The target is serine acetyltransferase from Flavobacteriaceae.

Target sequence: MKKLKFYLKHYLMNSHLKRFEKIVLANHPEVVEDVQITYGLRGCDERKTNFSERFKHLMKYYPEFVYVFQWRTGLLKSSRLKSLFKYTDYQCKIFKSTKIEGGMACYHPYASVINAKNIGRNFEFRNSITIGNKSNDNRLIPTIGDNVKIGANACIIGDIKIGNNVIIGAGSIVVRDVPNNVVVAGNPARVIKALE

Starting minibinder: GEELDEDFDEFLLEEFDRAVEQGNEELLNELEEIFKKHPPKPDEDDYDDDDDDEVDEVLRQLKKIFKKAEKKNKKKKQ

Co-folded model of the target and the binder:
Amino acid sequence: MKKLKFYLKHYLMNSHLKRFEKIVLANHPEVVEDVQITYGLRGCDERKTNFSERFKHLMKYYPEFVYVFQWRTGLLKSSRLKSLFKYTDYQCKIFKSTKIEGGMACYHPYASVINAKNIGRNFEFRNSITIGNKSNDNRLIPTIGDNVKIGANACIIGDIKIGNNVIIGAGSIVVRDVPNNVVVAGNPARVIKALE
Amino acid sequence: GEELDEDFDEFLLEEFDRAVEQGNEELLNELEEIFKKHPPKPDEDDYDDDDDDEVDEVLRQLKKIFKKAEKKNKKKKQ
């Protein structure tokens, strides 16, 4: 009985994945990039170069990807679909007004709040981060470049610019602009290392 | 078509749970026969996903047997 229910859910899930793939290819180019980045980051089988196989694999086995998929597309419209795909409520709030380019990935994003003007490509973050306004003024929110990785418990506050190829160390408090190609850490955060 | 899969999921899962609770062996045996012919592919190695045409065929058969079971349940309750 439990084996039959598992098989039934398996085929229902694959039917939805076929539908979701069509919608993604037509309307959500950022998800295509999300798949490529997450598939590599998770160490999945790189010999599979087909988008369909990569997308379906991530939707089945990677809850953080399912969260990103849902934030971008809203296609898990009911509690039944959320249960079928094991959608996790991380209590993570990414403001719909935050524009995030393709290639977003996250790891256990519990209790994160993300409010920015723009976030570039290949954005990676962990739990308990805050990206937000200064002085409760939503005009004073960050702009974040490409290839930025944010460690757990970091805060990025105000109308500041984070450059490209930046690593923000865990627990960092970033309240000033950050140049390209650096690691920043501390409270207040400052450059601790140059990247190549 | 495919936009109705969500309503169909609700129907299938509710009818499956009802069949287990009520001991509807005819429906459960029909399900077992479908999955013997179309076992889900392993979660690992080179084959993560079932073929799209096989998925469509399995769904067609599932729709048929669950609608048949629904009609029989309505007759019994009349």

Every structure here, and every gain, loss or tie in binding, is computed rather than measured.

Problem: Binder Leu28 rests on target Met1, and binder Pro40 on target Tyr7, His10 and Tyr11. Is the L28I/P40T candidate predicted to bind more strongly?

Solution: No, it is predicted to bind more weakly. Ile28 still reaches Met1, but Thr40 loses Tyr11. Removing proline's ring may loosen the loop, though neither swap is tested alone.

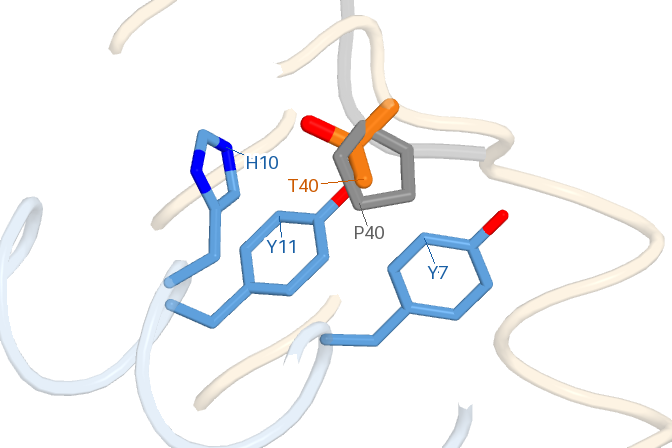
P40T beside target Tyr7, His10 and Tyr11, with the old side chain gray, the new orange and target residues blue. Only one of the repeated predictions is pictured each time, with dashes for its possible hydrogen bonds; a bond that most other predictions lack is treated as absent in the text.

Problem: Binder Glu10 and Asp17 form salt bridges with target Arg80 and Lys5, while binder Phe35 lies against target Leu4, Tyr7, Leu8 and Tyr11. Is predicted binding gained or reduced with E10Q/D17E/F35L?

Solution: Greatly reduced. No reliable bound arrangement emerges, so the new contacts are unknown. Losing both a charge and an aromatic ring may be too much.

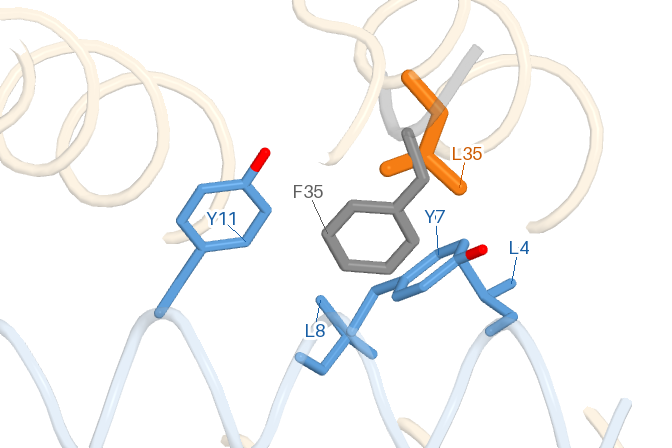
F35L among target Leu4, Tyr7, Leu8 and Tyr11.

Problem: In the binder's first helix, Asp9 hydrogen-bonds to target His16 and Glu10 pairs with target Arg80. Is D9T/E10D a predicted improvement or regression over the running best?

Solution: An improvement, and both swaps carry forward. Thr9 keeps the His16 bond, while Asp10 touches Arg80 and hydrogen-bonds to target Ser78. Binder Glu14 takes over the salt bridge, suggesting a better arranged polar network.

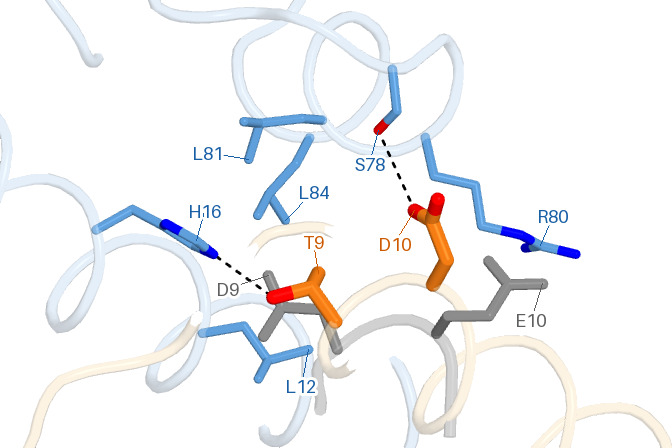
D9T/E10D near target His16, Ser78 and Arg80.

Problem: Consider L27A/E32M in the binder's second helix, where Leu27 has no lasting target contact and Glu32 touches target Leu4. Does it raise, lower or preserve modelled binding?

Solution: Lowers it sharply. Met32 still touches Leu4 and Ala27 stays off the target, so the contacts do not explain the drop.

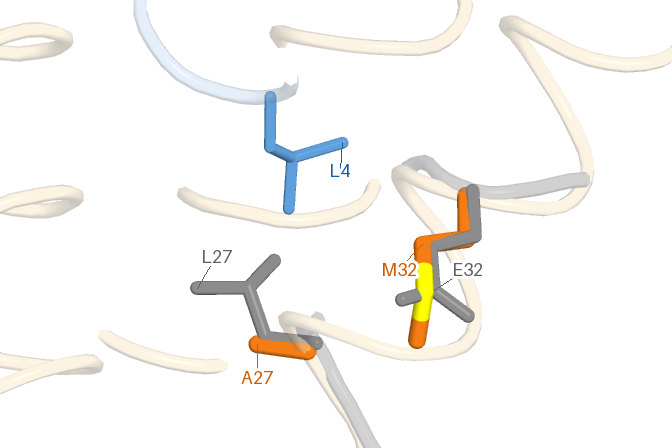
L27A/E32M with target Leu4.

Problem: Binder Asp46, in the long loop, only grazes target Lys48. Is D46P a predicted upgrade?

Solution: No, more of a sidegrade, and it is not kept. Pro46 grazes the same lysine, so this side chain probably contributes little.

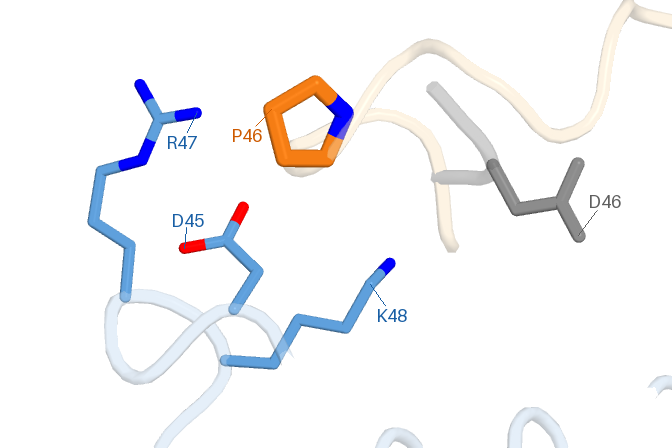
D46P near target Asp45, Arg47 and Lys48, with the old binder overlaid on the new pose.

Problem: Binder Leu4 contacts target Leu12, Ser15 and His16; binder Leu12 brushes target Leu8 and Leu12; binder Pro42 has no consistent partner. Is L4V/L12M/P42F predicted to bind more strongly?

Solution: Yes, it is expected to bind more strongly and becomes the running best. Val4 and Met12 both meet target Leu12, and Phe42 reaches target Phe6. Binder Tyr47 and Asp48 also engage target His57 and Lys60. Broader nonpolar coverage may help, but no single swap can take the credit.

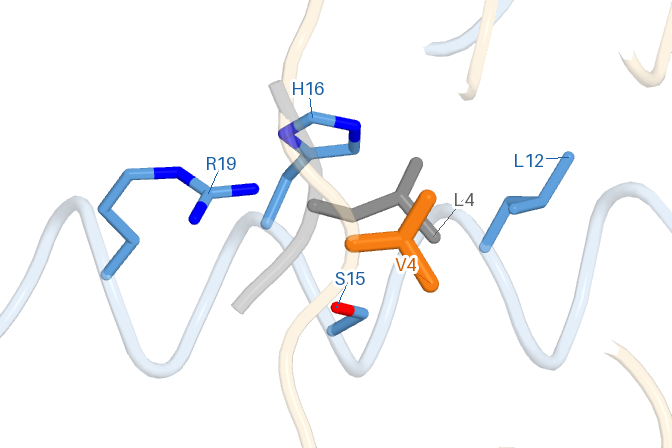
L4V beside target Leu12, Ser15, His16 and Arg19.

Problem: Binder Glu3 and Glu14 form salt bridges with target Lys22 and Arg80, and binder Leu31 touches target Leu4. Is computed binding gained or reduced with E3D/E14D/L31V?

Solution: Neither; it is about unchanged, and the running best stands. Asp14 holds its bridge, while the shorter Asp3 and Val31 lose their partners. Gains elsewhere, such as binder Phe42 meeting target Tyr7, may compensate.

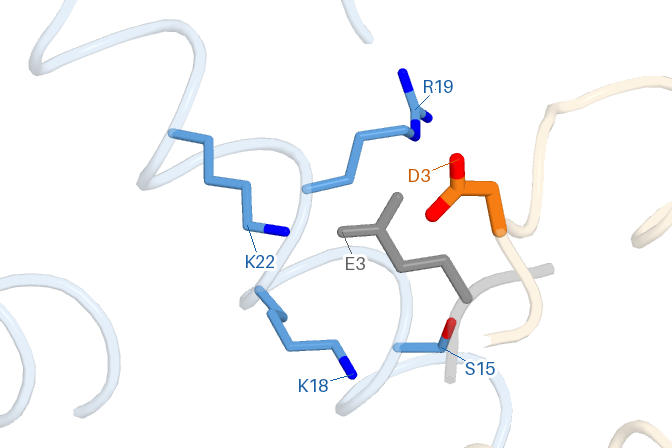
E3D near target Ser15, Lys18, Arg19 and Lys22.

Problem: Binder Glu3 engages target Arg19 and Lys22, while binder Leu31 and, faintly, Glu32 touch target Leu4. Is E3W/L31I/E32W a predicted improvement or regression?

Solution: A large regression. The binder cannot be placed with confidence. Two bulky tryptophans replacing acids may fit poorly against this positively charged surface.

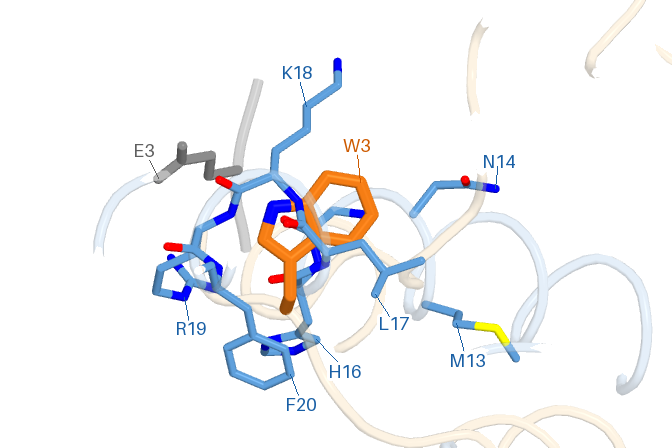
E3W along target Met13 through Phe20, with the candidate overlaid on the earlier pose.

Problem: Consider D10E/V20L/F35V. Binder Asp10 touches target Arg80, binder Val20 meets target Met1, and binder Phe35 spans target Leu4, Tyr7, Leu8 and Tyr11. Is predicted binding raised, lowered or preserved?

Solution: Preserved, and the swaps are set aside. Val35 keeps only the tyrosines, Leu20 stays on Met1, and Glu10 forms a salt bridge with Arg80, perhaps offsetting the lost packing. The ring at position 35 appears dispensable in this combination.

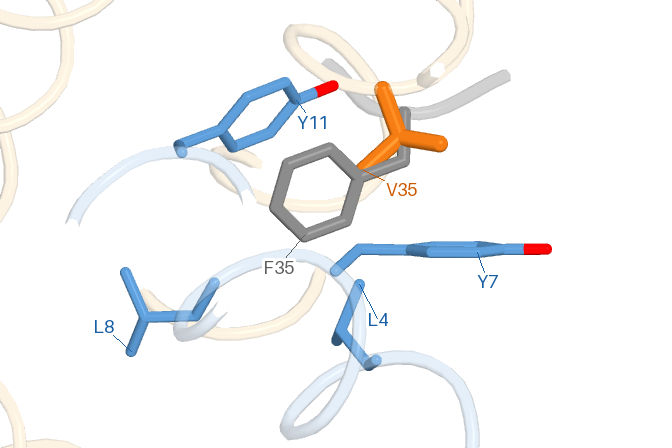
F35V among target Leu4, Tyr7, Leu8 and Tyr11.

Problem: Binder loop residue Asp50 hydrogen-bonds to target His10 and Asn14. Is D50P an expected upgrade?

Solution: No, a sidegrade, so Asp50 stays. Proline cannot make those side-chain bonds but settles against target Tyr11 and Asn14, possibly an even trade.

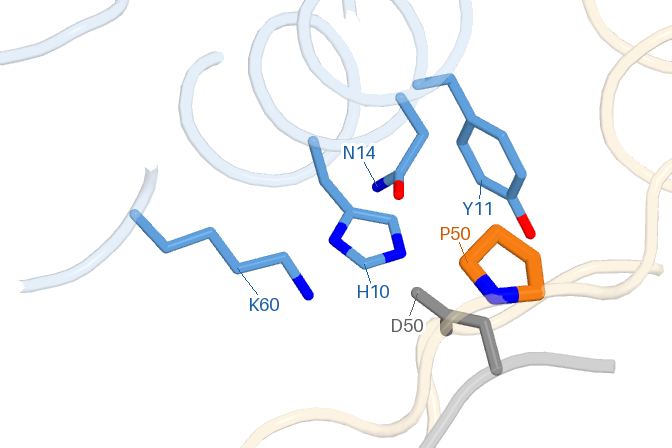
D50P near target His10, Tyr11, Asn14 and Lys60.

Problem: Binder Asp5 skims target His16, while Val58 and Phe66 in the binder's third helix cover target Tyr11 and Leu8. Is D5A/V58S/F66K predicted to bind more strongly?

Solution: No, it is modelled as binding far more weakly, and the binder shifts position. Ala5 remains peripheral, Ser58 hydrogen-bonds to Tyr11, and Lys66 leaves Leu8. Turning two nonpolar side chains polar plausibly weakens the hydrophobic face.

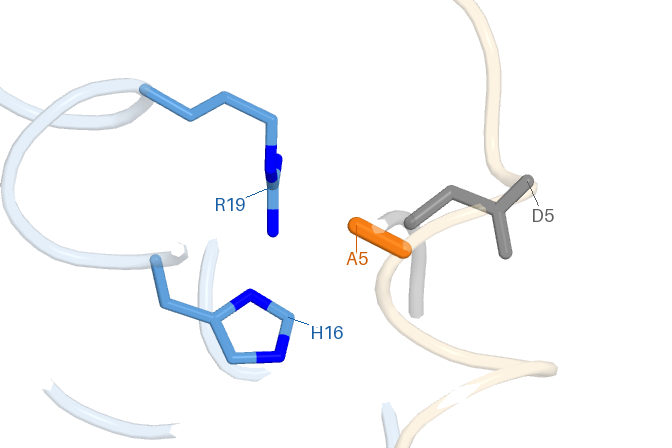
D5A beside target His16 and Arg19.

Problem: Binder Asp46 lightly touches target Tyr61, and binder Asp48 contacts target His10, Lys60 and Tyr61. Is predicted binding gained or reduced with D46G/D48P?

Solution: Neither, and the running best stands. Gly46 stays near Tyr61, while Pro48 gives up a salt bridge to Lys60. A new bridge from binder Asp52 to target Lys18 may balance that loss.

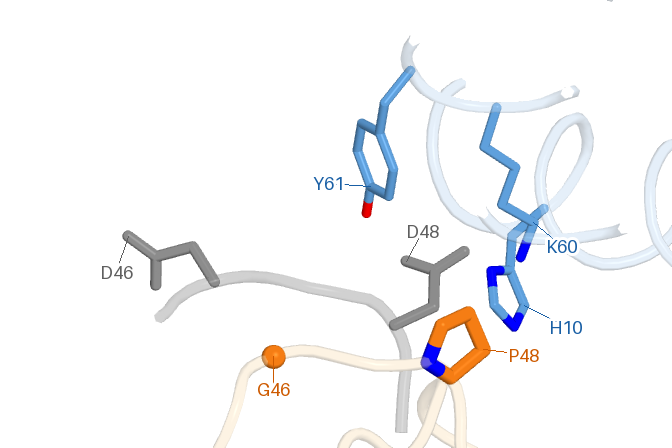
D46G/D48P near target His10, Lys60 and Tyr61.

Problem: Glu14, in the binder's first helix, lies against target Arg80 and pairs with its charge. Is E14D a predicted improvement or regression?

Solution: An improvement, and it carries forward. Asp14 keeps the salt bridge without the packing. With one fewer methylene, it may sacrifice less freedom on pairing. The accompanying swaps in E3D/E14D/L31V probably masked this benefit.

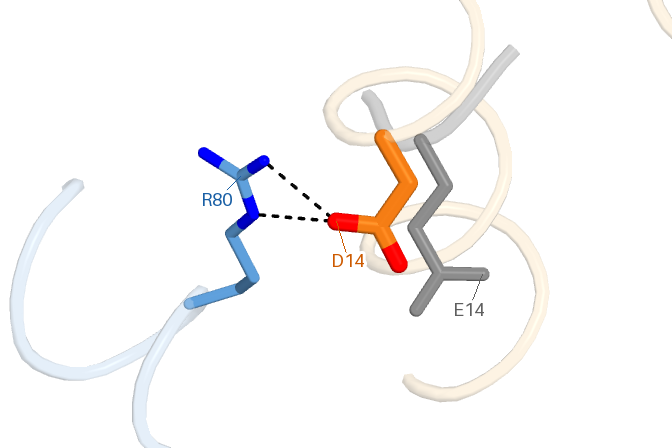
E14D beside target Arg80.

Problem: Consider F35Y/Y47N. Binder Phe35 covers target Leu4, Tyr7, Leu8 and Tyr11, while binder Tyr47 nestles among target Tyr39, Asp45, Lys48 and His57. Does this raise, lower or preserve computed binding?

Solution: Lowers it. Tyr35 retains most of the packing and hydrogen-bonds to the Leu8 backbone, but Asn47 holds nothing steadily. Losing the loop's aromatic anchor seems the likelier cause, though it is not isolated.

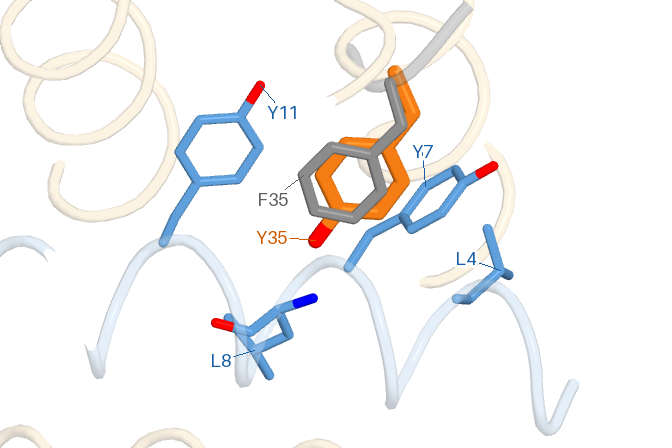
F35Y among target Leu4, Tyr7, Leu8 and Tyr11.

Problem: Binder Asp50 hydrogen-bonds to target His10, and binder Val55 sits on target Tyr11. Is D50N/V55I a predicted upgrade?

Solution: No, a sidegrade that is not kept. Asn50 maintains the bond, suggesting that charge is unnecessary there, and Ile55 extends to target Asn14.

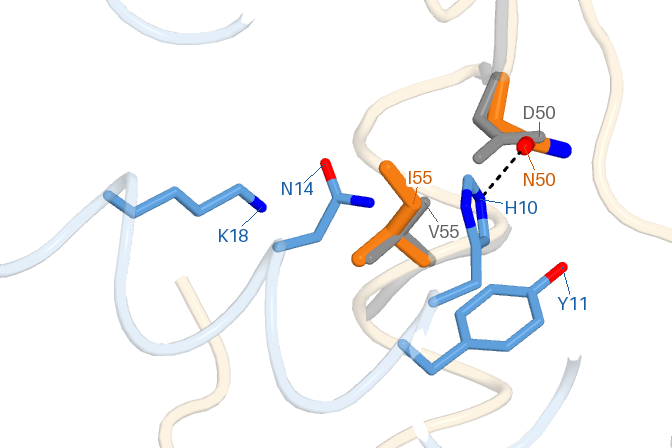
D50N/V55I near target His10, Tyr11, Asn14 and Lys18.

Problem: Val55, in the binder's third helix, rests on target Tyr11. Is V55I alone predicted to bind more strongly?

Solution: No, it appears comparable, so Val55 stays. Ile55 again reaches target Asn14, but extra contact with that polar side chain seems to offer little.

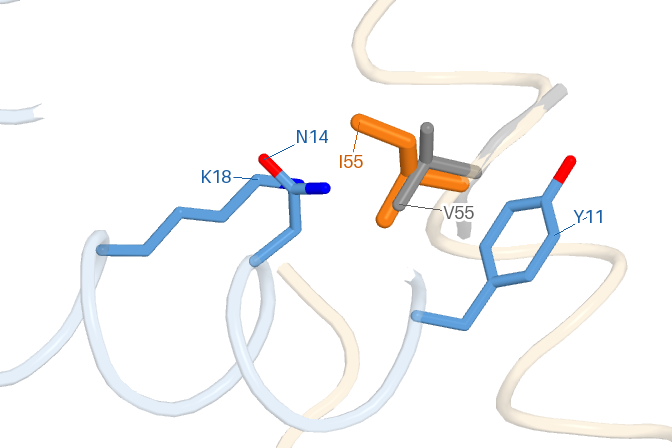
V55I beside target Tyr11, Asn14 and Lys18.

Problem: Binder Glu32 touches target Leu4, and binder Asp50 bonds to target His10. Is modelled binding gained or reduced with E32M/D50N?

Solution: Greatly reduced, and the binder moves. Met32 keeps Leu4, while Asn50 disengages. Because D50N is tolerated alongside V55I, and every candidate replacing Glu32 falls sharply, suspicion rests on E32M, though its own contacts give no reason.

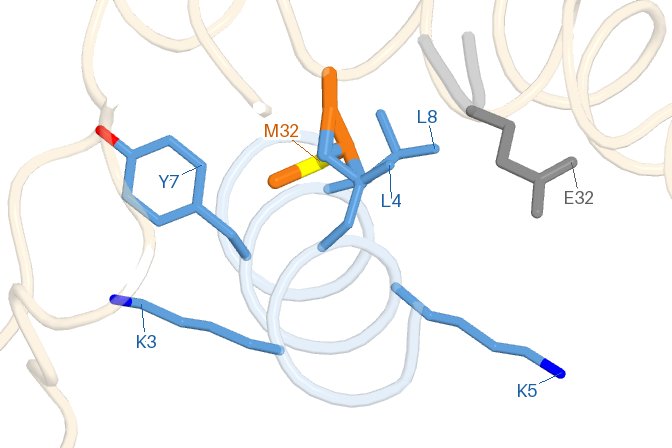
E32M near target Lys3, Leu4, Lys5, Tyr7 and Leu8, with the old binder overlaid on the new pose.

The best design overall carries L4V/D9T/E10D/L12M/E14D/P42F and is predicted to bind far better than the start, with a confidently modelled interface.

Final sequence: GEEVDEDFTDFMLDEFDRAVEQGNEELLNELEEIFKKHPPKFDEDDYDDDDDDEVDEVLRQLKKIFKKAEKKNKKKKQ

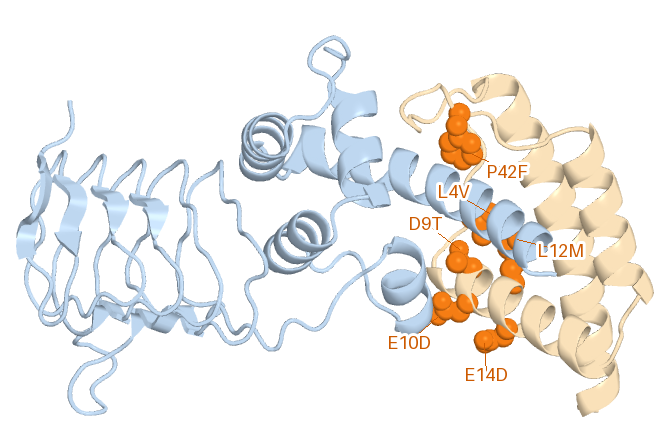
The final complex, with the target pale blue, the binder pale orange and side chains that differ from the start as orange spheres.

The predictions favor a broad nonpolar face against the target's N-terminal helix. Binder Phe16, Leu28, Phe35, Pro40, Val55, Val58, Leu59, Leu62 and Phe66 together cover target Leu4, Tyr7, Leu8 and Tyr11. Binder Val4, Met12 and Leu13 gather around target Leu12. Aromatics in the binder's loop widen the footprint, with Phe42 on target Phe6 and Tyr47 by target Tyr39 and His57.

Around that face, the predictions favor short polar and acidic side chains: binder Thr9 at target His16, and binder Asp10, Asp14 and Asp17 around target Arg80. Only Asp14 has its benefit shown in isolation. Binder positions 46, 48, 50 and 55 tolerate some variation without gain.

The changes to avoid are inferred from combined swaps: replacing binder Glu32, putting tryptophans at positions 3 and 32, making positions 58 and 66 polar, and trading Pro40 or Tyr47 for a small polar residue.